# Substitutions in a minibinder against a Clostridiaceae HPt domain-containing protein

Target, an HPt domain-containing protein from Clostridiaceae: METVSCRYDIEGLAKDMEVDLTTISTLYSEYFLEMKENIYKSETLCAKEDYASLERIIHNIKGTSISLNIKDIYYTSLSLDNQLKNNKCEQATCGINTINELFNEAEKDIKEFFHQNGIEL

Starting minibinder: MKPLERLKKLLREMAKVRQSGSPSPEVKAIAERFYRLYLRVWYRYKELGEESITEEDLERLERLLEEAERAMAEEQ

Folding the sequences together gives this model.
Amino acid sequence: METVSCRYDIEGLAKDMEVDLTTISTLYSEYFLEMKENIYKSETLCAKEDYASLERIIHNIKGTSISLNIKDIYYTSLSLDNQLKNNKCEQATCGINTINELFNEAEKDIKEFFHQNGIEL
Amino acid sequence: MKPLERLKKLLREMAKVRQSGSPSPEVKAIAERFYRLYLRVWYRYKELGEESITEEDLERLERLLEEAERAMAEEQ
Repeated sequence: METVSCRYDIEGLAKDMEVDLTTISTLYSEYFLEMKENIYKSETLCAKEDYASLERIIHNIKGTSISLNIKDIYYTSLSLDNQLKNNKCEQATCGINTINELFNEAEKDIKEFFHQNGIEL
Repeated sequence: MKPLERLKKLLREMAKVRQSGSPSPEVKAIAERFYRLYLRVWYRYKELGEESITEEDLERLERLLEEAERAMAEEQ
């Protein structure tokens, strides 16, 4: 029987944290809620040109994404965070849109992984 | 108990609270604060090693777990 592979190493994280999949799923569930809030806040802050506050949100996205092995969002937010720290803000809207697109795909893939393991997020 | 072992145990204990019933908005809010702090502590541990896990971090997580346990018990 073939298990469906996921782009993100969720099983490796569960092994590192020494918890089962049910437990690790609660971290991903909270990540989804926080990401939705942060993407909305990022869009609002970008529209206000409040790049200092935006940088703090992007920095948080970067940290929580790598904590959960969500590397594509991590690298995108790392790049955007570095741009914001260097006052290169002209690509901020594009960076936020990319993070949003990656998040929608990540949420779908991660929920499917857990669903196939008997866990509904 | 070593700091990393305490950290891992706290996650398991919060998971039990979350799974023991239908969490109220109050329990969910406490768990949200716990998980957000947990992920920051976990990230620092992965970057800097076990010494980055401070007693202050562990006490904060323990207090949030106790709050969640009390809130859950009062709902019964």

All structures and binding changes here were predicted by a computational model, not measured.

## L11Q

L11Q, in the binder's first helix, was predicted to be harmless. Leucine had packed against target M17, V19, T23 and L27. In a shifted pose, glutamine kept only V19 but hydrogen-bonded to the target's E18 backbone, perhaps offsetting the lost packing. The starting design remained the reference, the best design so far.

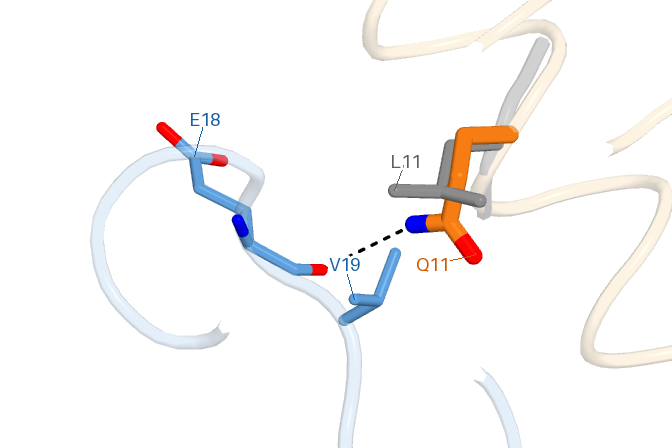
L11Q near target E18 and V19, with the old binder overlaid on the new pose (old side chain gray, new orange, target residues blue). The close-ups each come from a single predicted structure, whose polar contacts are dashed; the text counts only contacts that most of the models share.

## Y43R

In the binder's second helix, Y43R was predicted to weaken binding. Tyrosine had rested on target I66, whereas arginine lay against G63. This nonpolar patch may have been a poor home for a charge, and the variant was dropped.

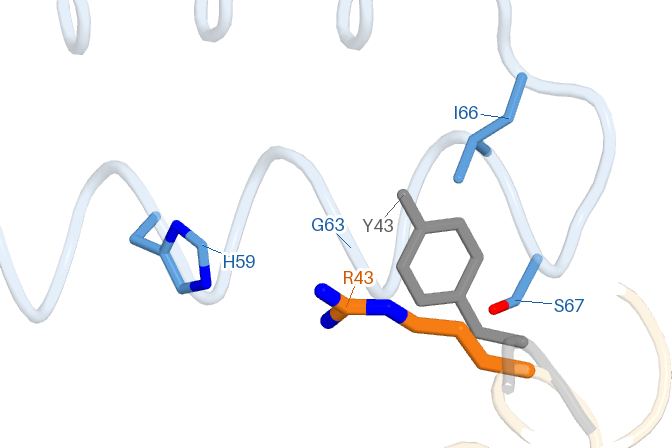
Y43R with target H59, G63, I66 and S67.

## Y43V

Y43V was predicted to impair binding severely. Valine met target G63 and T64 instead of I66, while binder E32 and R36 lost packing against target E30 and E34. A side chain branching near the backbone may have disturbed how the helix sat. Tyrosine stayed.

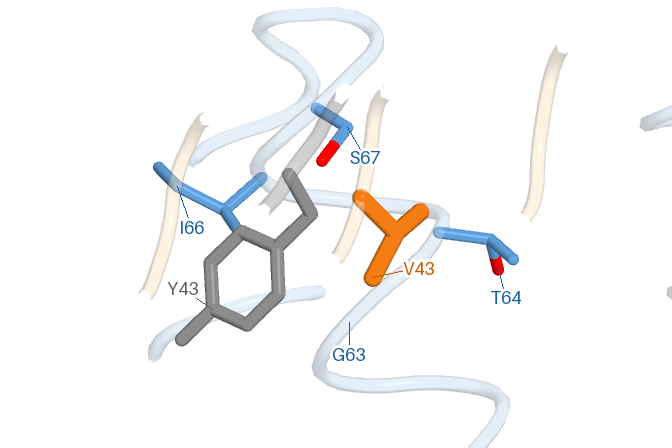
Y43V with target G63, T64, I66 and S67.

## L11I

The model predicted that L11I would diminish binding, so leucine was retained. Isoleucine kept target L27 but lost M17, V19 and T23. Though similarly hydrophobic, it apparently fitted this pose less well and, unlike glutamine, offered no hydrogen bond in return.

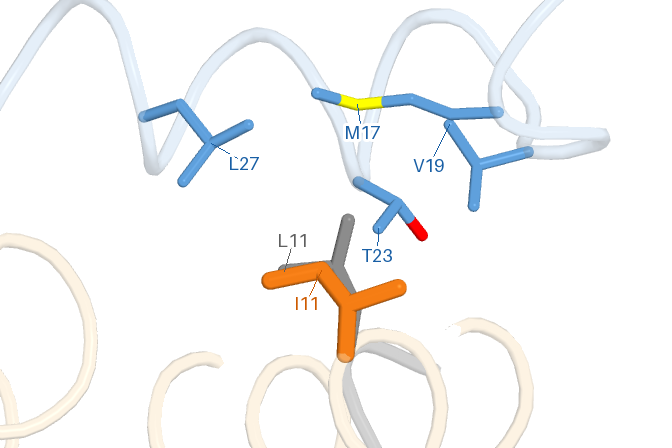
L11I with target M17, V19, T23 and L27.

## R12M and L39T

Together, R12M and L39T were predicted to be very harmful, and neither was kept. In the first helix, methionine preserved arginine's contact with target V19. In the second, leucine had packed against target L27, S67 and L68 and made a backbone hydrogen bond to S67; the smaller, polar threonine reached only T64. That loss was the likelier cause, though neither substitution was tested alone.

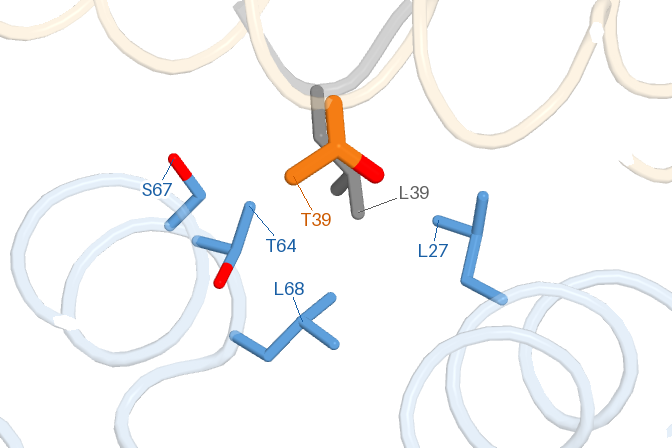
L39T with target L27, T64, S67 and L68.

## Y35N and Y38I

Y35N and Y38I, both in the second helix, were predicted to strengthen binding. Asparagine preserved tyrosine's hydrogen bond to target T26 and its packing on L27 and E30, and added a bond to the T26 backbone. Position 38 moved from target M17 to L27, a suitably nonpolar partner for isoleucine. Binder R18 also gained contact with target T26. The credit could not be divided, and the pair entered the reference.

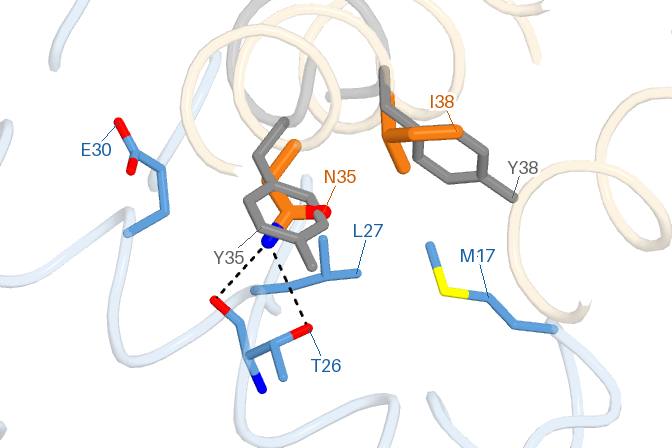
Y35N and Y38I with target M17, T26, L27 and E30.

## E32Q

Predicted binding was essentially unchanged by E32Q, which was not adopted. This second-helix glutamate had sat against the target's likewise negative E30. Glutamine kept the contact without the charge, suggesting that relieving repulsion was not enough by itself.

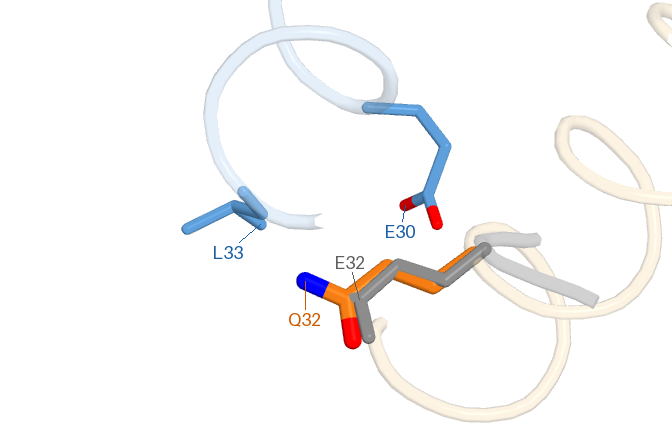
E32Q with target E30 and L33.

## A15V

A15V, in the first helix, was predicted to be harmful. Both residues touched target T23, but with valine, binder R18 lost its packing on target T26 and binder N35 lost a hydrogen bond to it. The extra bulk may have displaced these neighbors, outweighing new hydrogen bonds elsewhere. Alanine stayed.

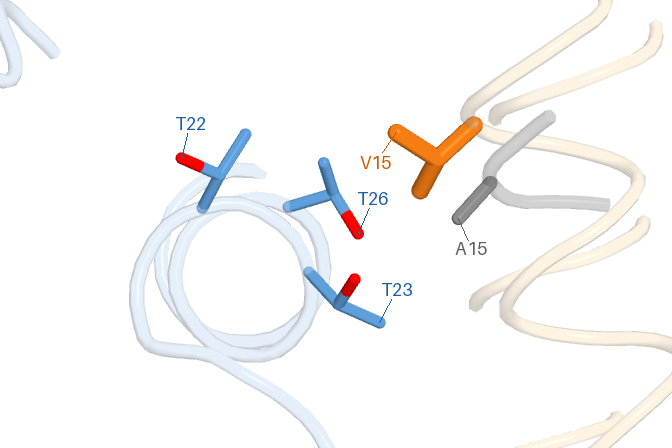
A15V with target T22, T23 and T26.

## K8H

With K8H, binding was predicted to weaken sharply. Histidine preserved this first-helix lysine's hydrogen bond to the target's D16 backbone and its packing on M17 and E18. However, the salt bridge to E18 became an ordinary hydrogen bond, and binder K46 lost its salt bridge to target D16. Mostly uncharged, histidine probably suited this acidic patch poorly, and it was discarded.

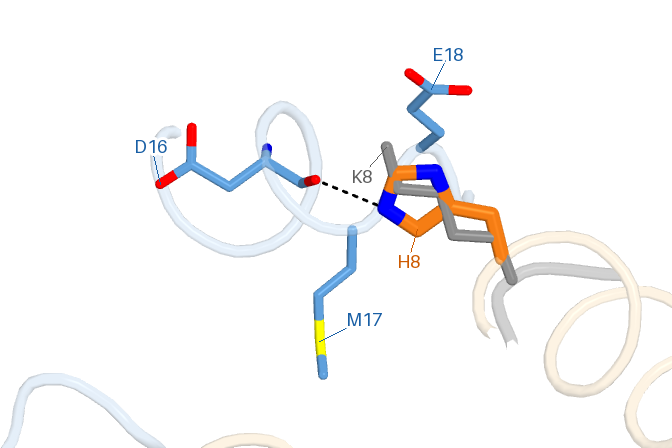
K8H with target D16, M17 and E18.

## R18Y and Y43I

Combining R18Y and Y43I was predicted to diminish binding greatly. In the first helix, arginine had leaned on target T26, whereas tyrosine found no lasting partner. Isoleucine at 43 exchanged target I66 for T64 while still touching G63, resembling the similarly branched valine. Either substitution could have been responsible, and both were dropped.

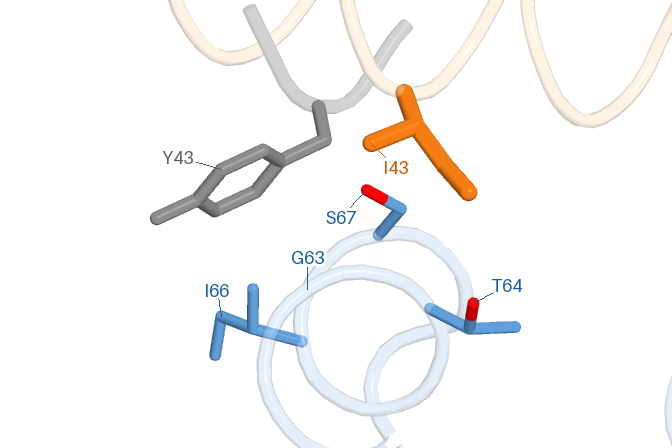
Y43I with target G63, T64, I66 and S67.

## I38K

I38K was predicted to impair binding drastically. Isoleucine had packed on target L27; with lysine, the model could not place the binder reliably, so no new contacts could be read. A charge beside that hydrophobic residue was a plausible cause. The reference kept isoleucine.

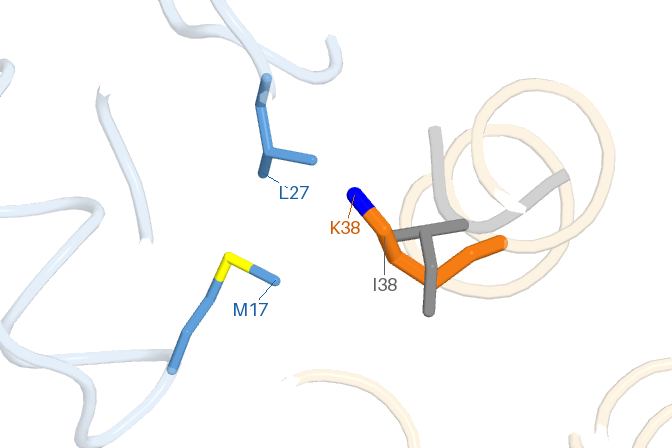
I38K with target M17 and L27.

## E32S

E32S was predicted to boost binding and joined the reference. Serine replaced the like-charge contact with a hydrogen bond to target E30. Because glutamine had also removed the charge without benefit, the short hydroxyl side chain probably mattered. Elsewhere, binder L11 gained packing on target M17 and binder R12 formed a salt bridge with target E18, although binder K46 lost its bridge to D16.

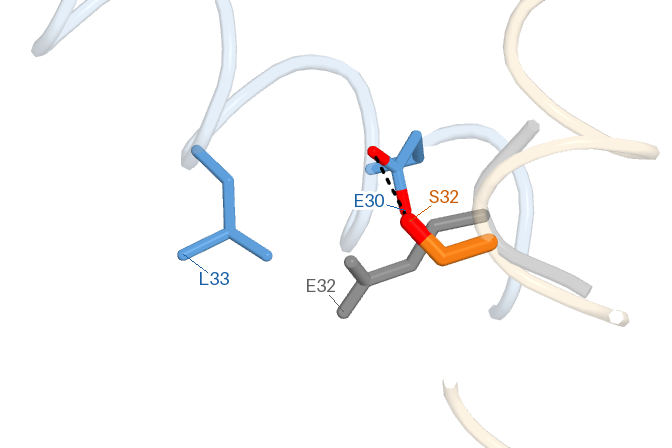
E32S with target E30 and L33.

## Y43G

Y43G was predicted to improve binding and was carried forward. Tyrosine had packed on target G63 and I66, with a backbone hydrogen bond to S67; glycine only grazed them. Meanwhile, binder L39 gained packing on target L27 and Y31, and binder R40 hydrogen-bonded to target N60. Removing the side chain may have let the helix settle in a way that arginine, valine and isoleucine had not allowed.

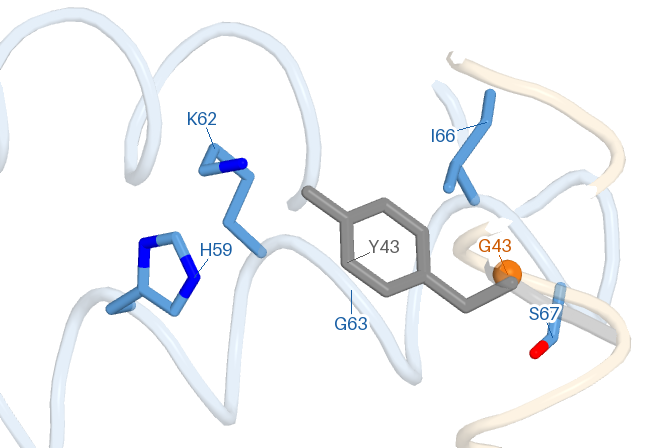
Y43G with target H59, K62, G63, I66 and S67.

## L11I on the updated reference

This time, L11I was predicted to leave binding about the same, and leucine stayed. Of leucine's target partners M17, V19 and T23, isoleucine kept only M17. The contacts did not explain why this loss was tolerated when the earlier one was not.

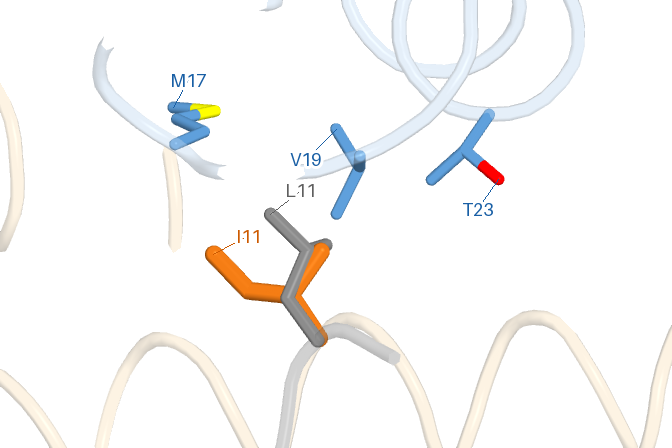
L11I with target M17, V19 and T23.

## L39P and R40M

The second-helix pair L39P and R40M was predicted to weaken binding. Proline kept the backbone hydrogen bond to target S67 but lost leucine's packing on L27, Y31, T64 and L68, and may have strained the helix. Methionine gave up arginine's salt bridge to target E34 and hydrogen bond to N60, with no stable replacement. Their effects could not be separated, and neither was kept.

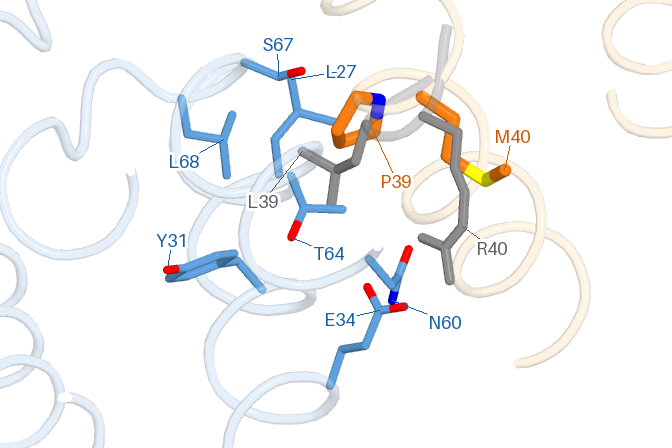
L39P and R40M with target L27, Y31, E34, N60, T64, S67 and L68.

## Q19R

Q19R, in the first helix, made no appreciable difference to predicted binding and was not adopted. Glutamine had only brushed target D20, T22 and T23, and arginine made no persistent contact, suggesting a peripheral position.

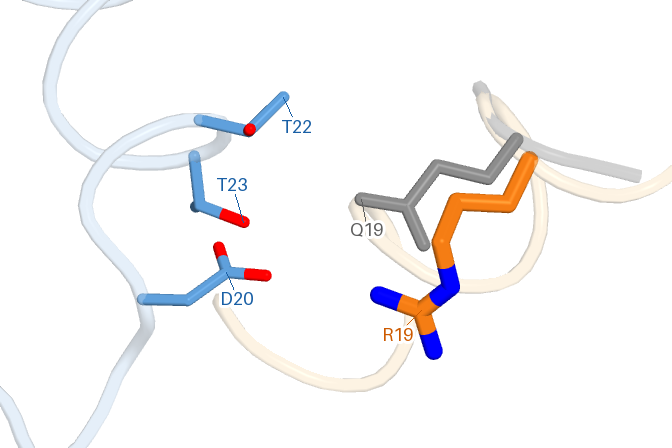
Q19R with target D20, T22 and T23.

## The resulting design

The best design carried E32S, Y35N, Y38I and Y43G. It had a confidently modelled interface and was predicted to bind far better than the start.

Its sequence: MKPLERLKKLLREMAKVRQSGSPSPEVKAIASRFNRLILRVWGRYKELGEESITEEDLERLERLLEEAERAMAEEQ

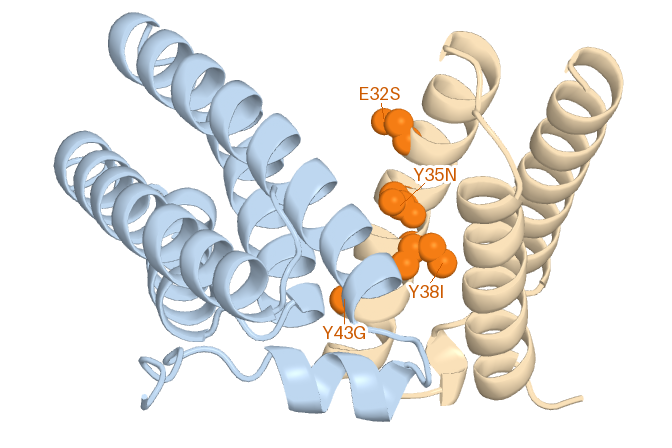
The final complex, with the target pale blue, the binder pale orange and side chains differing from the start as orange spheres.

## What the predictions favor

The predictions favored a hydrophobic center, with binder I38 and L39 against target L27 and L39 also reaching Y31, T64 and L68. Binder L11 and W42 covered target M17, although position 11 tolerated glutamine and W42 was never varied.

Around that center, the target's acidic residues were paired with positive side chains: binder K8 and R12 with E18, R36 with E30 and E37, and R40 with E34. Only K8 among these was tested alone. Short polar side chains suited binder positions 32 and 35, hydrogen-bonding to target E30 and T26, though N35 was introduced only alongside I38. Small residues were favored at two sites: alanine at 15, facing target T23, and glycine at 43, facing G63 and I66.

The predictions argued against histidine at 8, valine at 15, lysine at 38, and arginine or valine at 43. Paired substitutions also cautioned, less conclusively, against isoleucine at 43 and against giving up R18, L39 or R40.